A phenylalanine stood out in the binding site of Immunity protein 26 from Hyphomicrobiales, set on a lysine-bearing helix beside two loops. This target, possibly one domain of the full protein, was paired with a 91-residue helical minibinder. All structures and binding outcomes were predicted by computation rather than measured.

Target sequence: MKRSYPDSSVFLVPLKDGGFARGVVARTAPTGKLLLGYFFGPRLASQTDVDLSGLEPNDAVLSLRFGDLGLFKGLWRVVGKLPSWDPTKWPMPNAVRRDPLGKTKPILIRYDDNDPSKILSEEVLENDNDLPADGLAGYAFVEAKLSKLLA

Starting binder, the first lead: MKTKEEVIEEVFKLLIGLMYYLYENGINDEKLIDKLLREVAKEIIKIIKKNGYKKEEVLSALIEKMLDEFEKYFSNFDPDMEQKILYLDED

In silico complex, binder last:
Amino acid sequence: MKRSYPDSSVFLVPLKDGGFARGVVARTAPTGKLLLGYFFGPRLASQTDVDLSGLEPNDAVLSLRFGDLGLFKGLWRVVGKLPSWDPTKWPMPNAVRRDPLGKTKPILIRYDDNDPSKILSEEVLENDNDLPADGLAGYAFVEAKLSKLLA
Amino acid sequence: MKTKEEVIEEVFKLLIGLMYYLYENGINDEKLIDKLLREVAKEIIKIIKKNGYKKEEVLSALIEKMLDEFEKYFSNFDPDMEQKILYLDED
């Protein structure tokens, strides 16, 4: 089965209460099922004639690792590719694994620059920080998070 | 028959209970985690359907609640759990 969303693909994420956000596939794990995504405002009213230019990583409202199920099932429609693609401009974000029971210190997780499924290092932090939680997002989570960010 | 809010709360408690169980017991065995996810997903589906709600609607509400209460600990609703809630009863 061929997955049709290679790195640089631009796709639309449906938002709650209507509209869409643009997303970019920045990395793909060897299995093709785990991706690095960058997601952008503003909320778009339409799925047609979507502007693919001017998406820069520093303007993203959200970047995270996500499972490809939304793309694979066609719930997130691919609308094209970035006009130019340089993966070095789109870094892997750092994340923190936190114990919800508070029994262990937070752990900084860094991923391989080219493989979003490969942990490069884990570092125990003496103190917590403001980095996002480590994990792998499902499509419903991404839709909900973007809907809040672009409300 | 329970209200939508009562169903969301009951299902949320099951999901959070599983999360705490895994962390408290240091469970990292992929086969055991998958088994536990399947069992919790079956119960979640049962509760949703018994009360006449759609799995997709309740899943969406669960994720909103997770974002509001646990975002820094659990930024991600596990894609495997999403898939199980949505599709497990089709096997």

## Variant 1

E71M with S75G was modeled and appeared to impair binding. Binder E71 had formed a salt bridge with target K145, and binder S75 had rested on target A133. Methionine removed the charge and glycine the side chain, and no reliable complex was predicted.

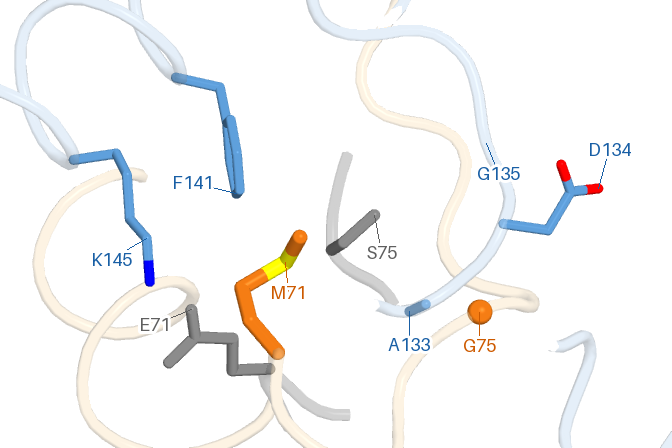
S75G and E71M overlaid on the earlier pose near target A133, F141 and K145, with old side chains gray, new ones orange and target residues blue. In every panel, a dashed line is a polar contact in that particular model; the text follows the consensus of the predictions, so the two can differ.

## Variant 2

S75I with N76R was a predicted regression from the current lead. Binder S75 had contacted target A133, and binder N76 target L136 and A137. The placement became uncertain, perhaps because the arginine lay near target R97 and R98.

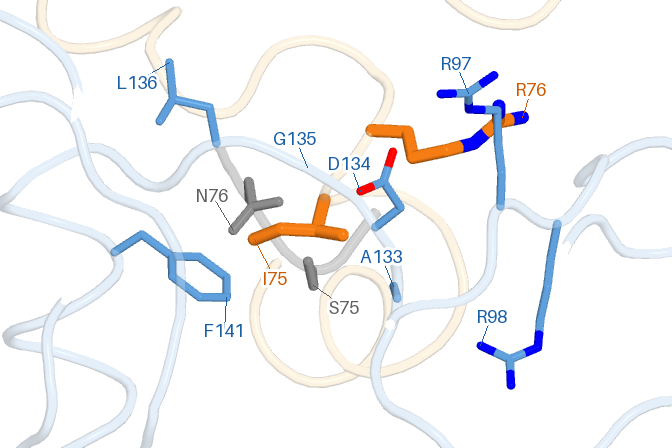
N76R and S75I overlaid on the earlier pose near target R97, R98, A133 and L136.

## Variant 3

Checked in silico, E24G with L86I looked like a downgrade. Binder E24 had lain against target L101, while binder L86 only grazed target Y139. The pose was unresolved; glycine may have cost both packing and helix stability.

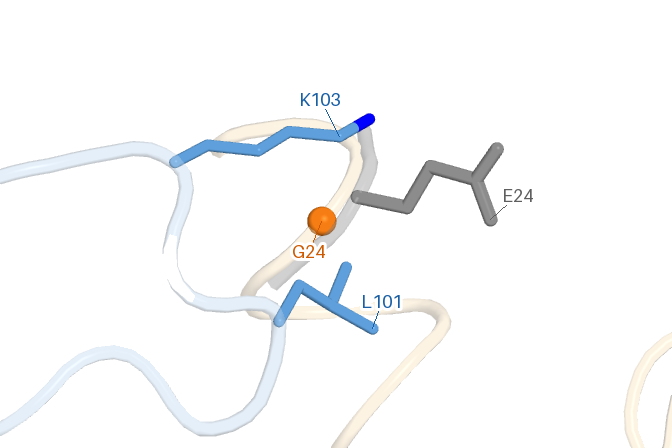
E24G overlaid on the earlier pose near target L101 and K103.

## Variant 4

K72E left the binder's predicted hold looser. Binder K72 had packed against target R98, despite their like charges, and made a backbone hydrogen bond to it, while pairing with target D128. No dependable pose remained, suggesting that repulsion from D128 outweighed any attraction to R98.

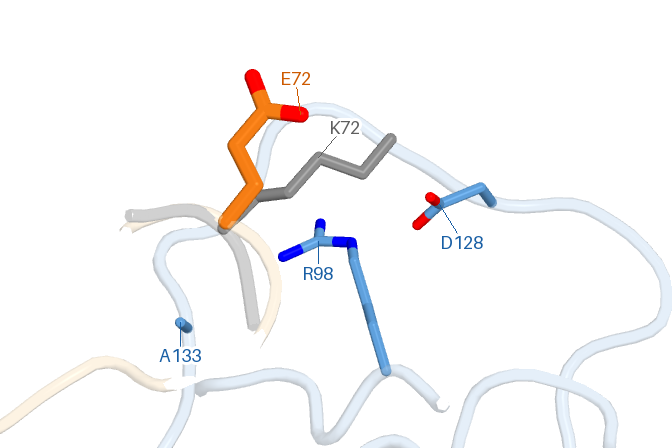
K72E with target R98, D128 and A133.

## Variant 5

The computed consequence of D78S was a gain in binding, and it became the current lead. Both aspartate and serine only brushed target L136, and binder N76 lost its packing on target A137. These contacts did not explain the gain.

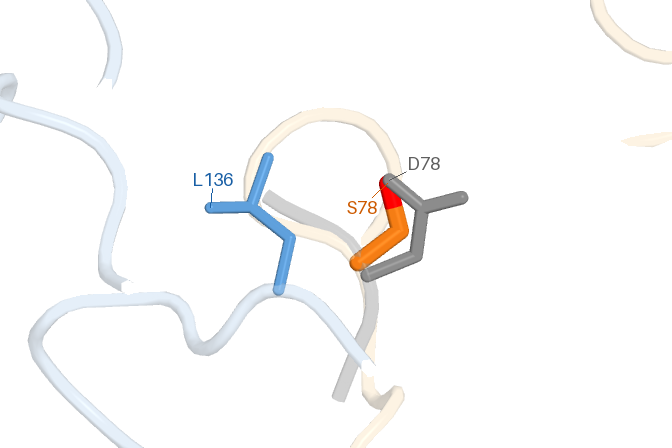
D78S with target L136.

## Variant 6

With E64M and L86I, predicted binding worsened sharply. Binder E64 had formed a salt bridge with target K16, which methionine could not replace, whereas binder L86 scarcely reached target Y139. The lost charge pair was a plausible cause of the uncertain pose, although L86I had also featured in variant 3.

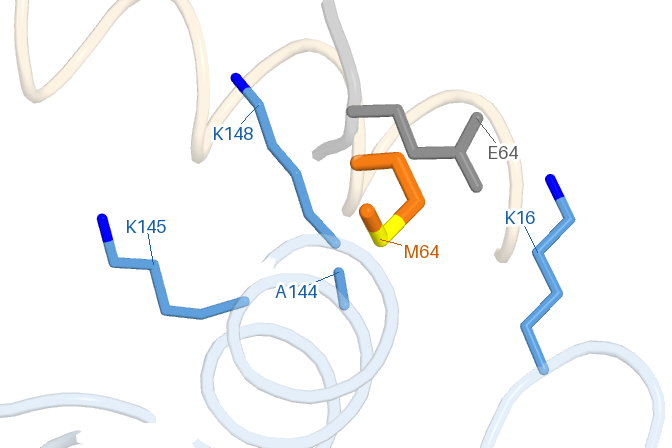
E64M overlaid on the earlier pose near target K16, K145 and K148.

## Variant 7

When modeled, E24R with Y73H appeared to impair binding severely. In the current lead, binder E24 paired with target K103, and binder Y73 lay across target R98, D99 and P100. Arginine reversed the charge and histidine offered a smaller ring; either could have prevented a reliable pose.

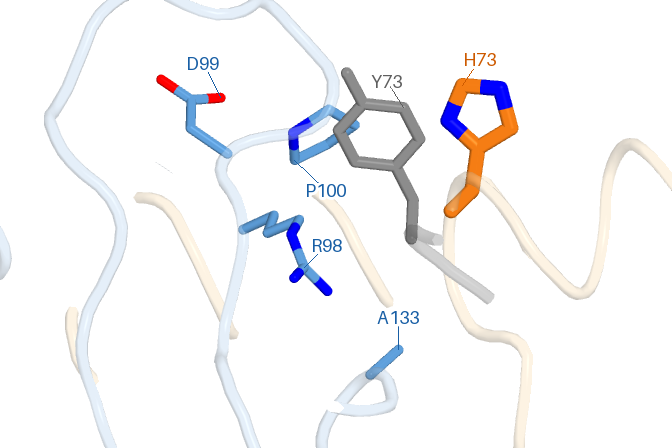
Y73H with target R98, D99 and P100.

## Variant 8

E82Y was a large predicted regression. Binder E82 had hydrogen-bonded to the backbone of target Y139, A140 and F141, at the start of a helix. Exposed amides at such a helix end suit a carboxylate, and losing this cap probably explained why no credible complex emerged.

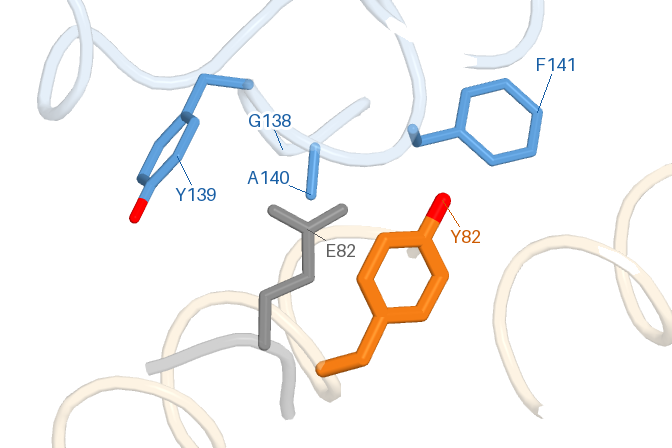
E82Y with target G138, Y139, A140 and F141.

## Variant 9

In silico, M19F with E71L looked like a major downgrade. Binder M19 had no steady target contact, while leucine removed the salt bridge from binder E71 to target K145. The pose was uncertain, and disruption within the binder by the phenylalanine could not be excluded.

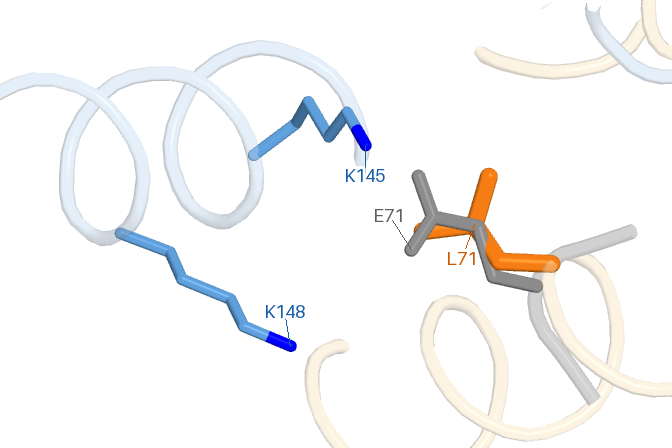
E71L overlaid on the earlier pose near target K145 and K148.

## Variant 10

Y23I with E71K left the modeled hold much looser. Binder Y23 had covered target D99 and P100 and hydrogen-bonded to the D99 backbone. Isoleucine lacked both ring and hydroxyl, while binder K71 brought a like charge toward target K145. No settled pose was found.

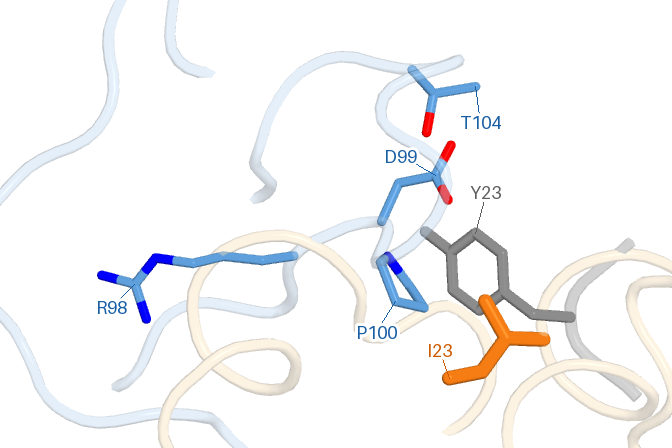
Y23I overlaid on the earlier pose near target R98, D99 and P100.

## Variant 11

The computed consequence of P79F was a large loss of binding. Binder P79 had fitted against target L136, A137 and G138. The larger ring may have been hard to accommodate in this design, but without a trustworthy pose the cause stayed open.

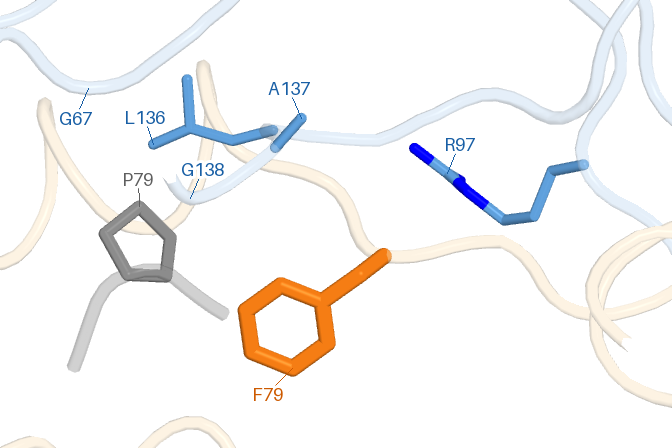
P79F overlaid on the earlier pose near target L136, A137 and G138.

## Variant 12

With E71Y and S75V, predicted binding worsened greatly, leaving no reliable pose. Binder E71 again gave up its pairing with target K145. Binder S75, which touched target F141 in the current lead, became a branched residue that helices tend to disfavor.

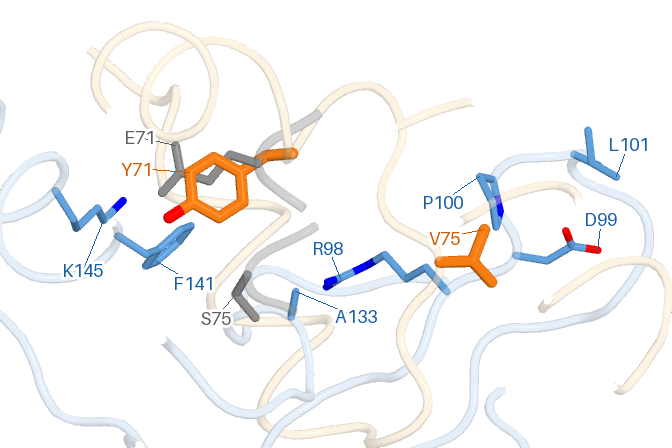
E71Y and S75V overlaid on the earlier pose near target A133, F141 and K145.

## Variant 13

The modeled pair Y23E and F77M appeared to impair binding strongly. Glutamate replaced the ring of binder Y23 with a negative charge near target D99 and P100. Binder F77 had no lasting target contact but may have supported the fold. The placement was uncertain.

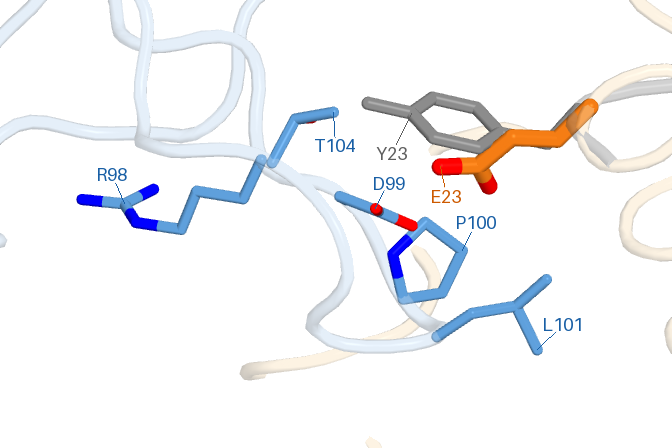
Y23E overlaid on the earlier pose near target R98, D99 and P100.

## Variant 14

Y23H with E71M was a steep predicted regression, without a dependable pose. Histidine probably could not match the reach of binder Y23 toward the target D99 backbone, and methionine could not pair with target K145. Every change at either position had accompanied a loss, but none was tested alone.

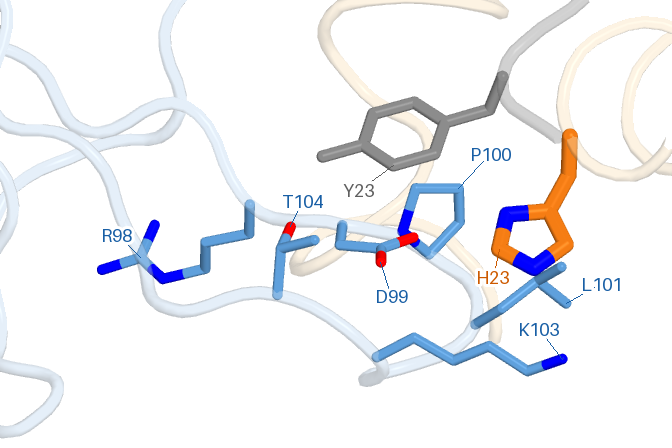
Y23H with target D99, P100 and L101.

## Variant 15

Checked in silico, N76Q with P79N looked like a major upgrade, and both changes entered the current lead. Binder N76 had hydrogen-bonded to the backbone of target D134 and L136, whereas glutamine only skimmed that loop. Binder N79 kept the proline's packing on target L136 and G138 and added a backbone-to-backbone hydrogen bond with L136. Elsewhere, binder F70 met target P100, binder S78 met target F141, and binder Y87 hydrogen-bonded to target Y139.

Replacing proline freed a backbone amide, which may have helped. P79F had done so too, however, so the side chain or the accompanying N76Q presumably also mattered.

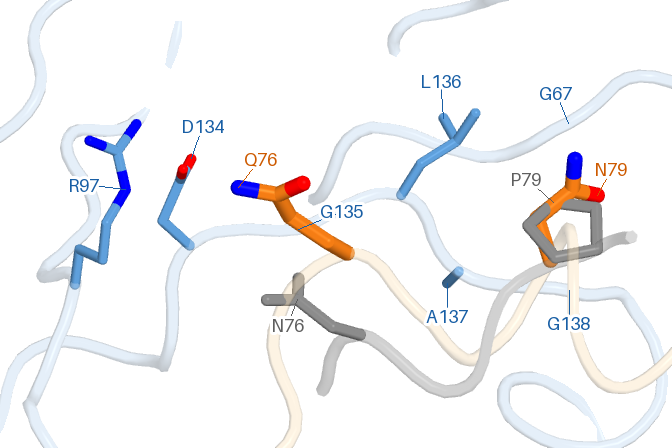
P79N and N76Q with target D134, G135, L136 and G138.

## Variant 16

Y20W with S75F left the predicted hold tighter, and both were carried forward. Binder W20 covered target P100 and L101, as the tyrosine had. Binder S75 had by then only grazed the target, whereas F75 packed against target L64, A133 through A137 and F141, and formed a backbone hydrogen bond with L136. The ring seemed to fill a largely nonpolar recess, although its effect was not isolated.

Binder L59 and E64 gained packing on target A140 and K16, respectively, and binder E24 a backbone hydrogen bond to target K103. Binder K72 lost its packing and hydrogen bond with target R98, and binder Y23 its packing on target D99.

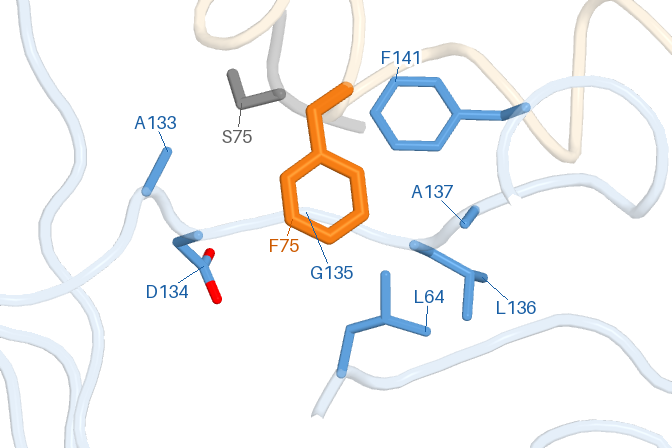
S75F with target L64, A133, L136, A137 and F141.

## Variant 17

The computed consequence of N79Y was a loss of binding. Tyrosine kept the backbone hydrogen bond with target L136 and the packing on L136, A137 and G138, and also reached target G67. The contacts did not explain the loss, though it agreed with P79F in suggesting that large rings suited this position poorly.

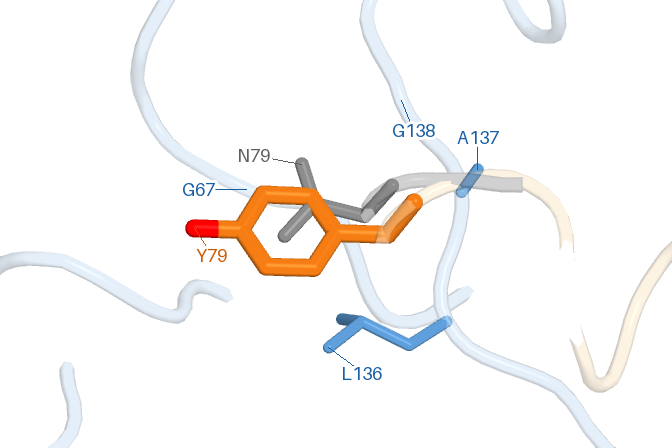
N79Y with target G67, L136, A137 and G138.

## What the predictions favored

Variant 16 was the best design, carrying Y20W, S75F, N76Q, D78S and P79N. Its interface was confidently modeled, and its predicted binding far exceeded that of the starting binder.

Final sequence: MKTKEEVIEEVFKLLIGLMWYLYENGINDEKLIDKLLREVAKEIIKIIKKNGYKKEEVLSALIEKMLDEFEKYFFQFSNDMEQKILYLDED

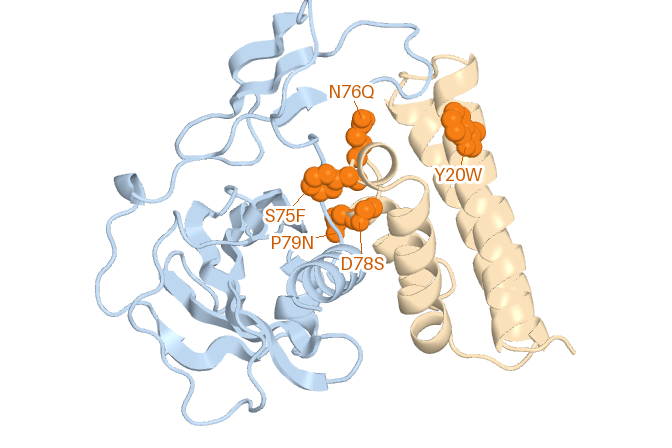
The final complex, with the target pale blue, the binder pale orange and side chains that differ from the start shown as orange spheres.

The predictions favored a nonpolar surface around target F141, supplied by binder I63, L67, F74 and especially F75, which also spanned the neighboring loop. Along that loop they favored serine at binder position 78 and asparagine at 79, the latter together with Q76. A glutamate at binder position 82 capped the target helix, and aromatic residues at binder positions 20, 23, 70 and 73 gathered around target P100.

Acidic binder residues at 64, 68 and 71 complemented target K16, K148 and K145, respectively. Single changes argued against tyrosine at binder position 82, large rings at 79 and glutamate at 72. Paired changes argued, less conclusively, against removing the acids at 24, 64 and 71, shrinking the tyrosines at 23 and 73, or placing glycine, valine or isoleucine at 75.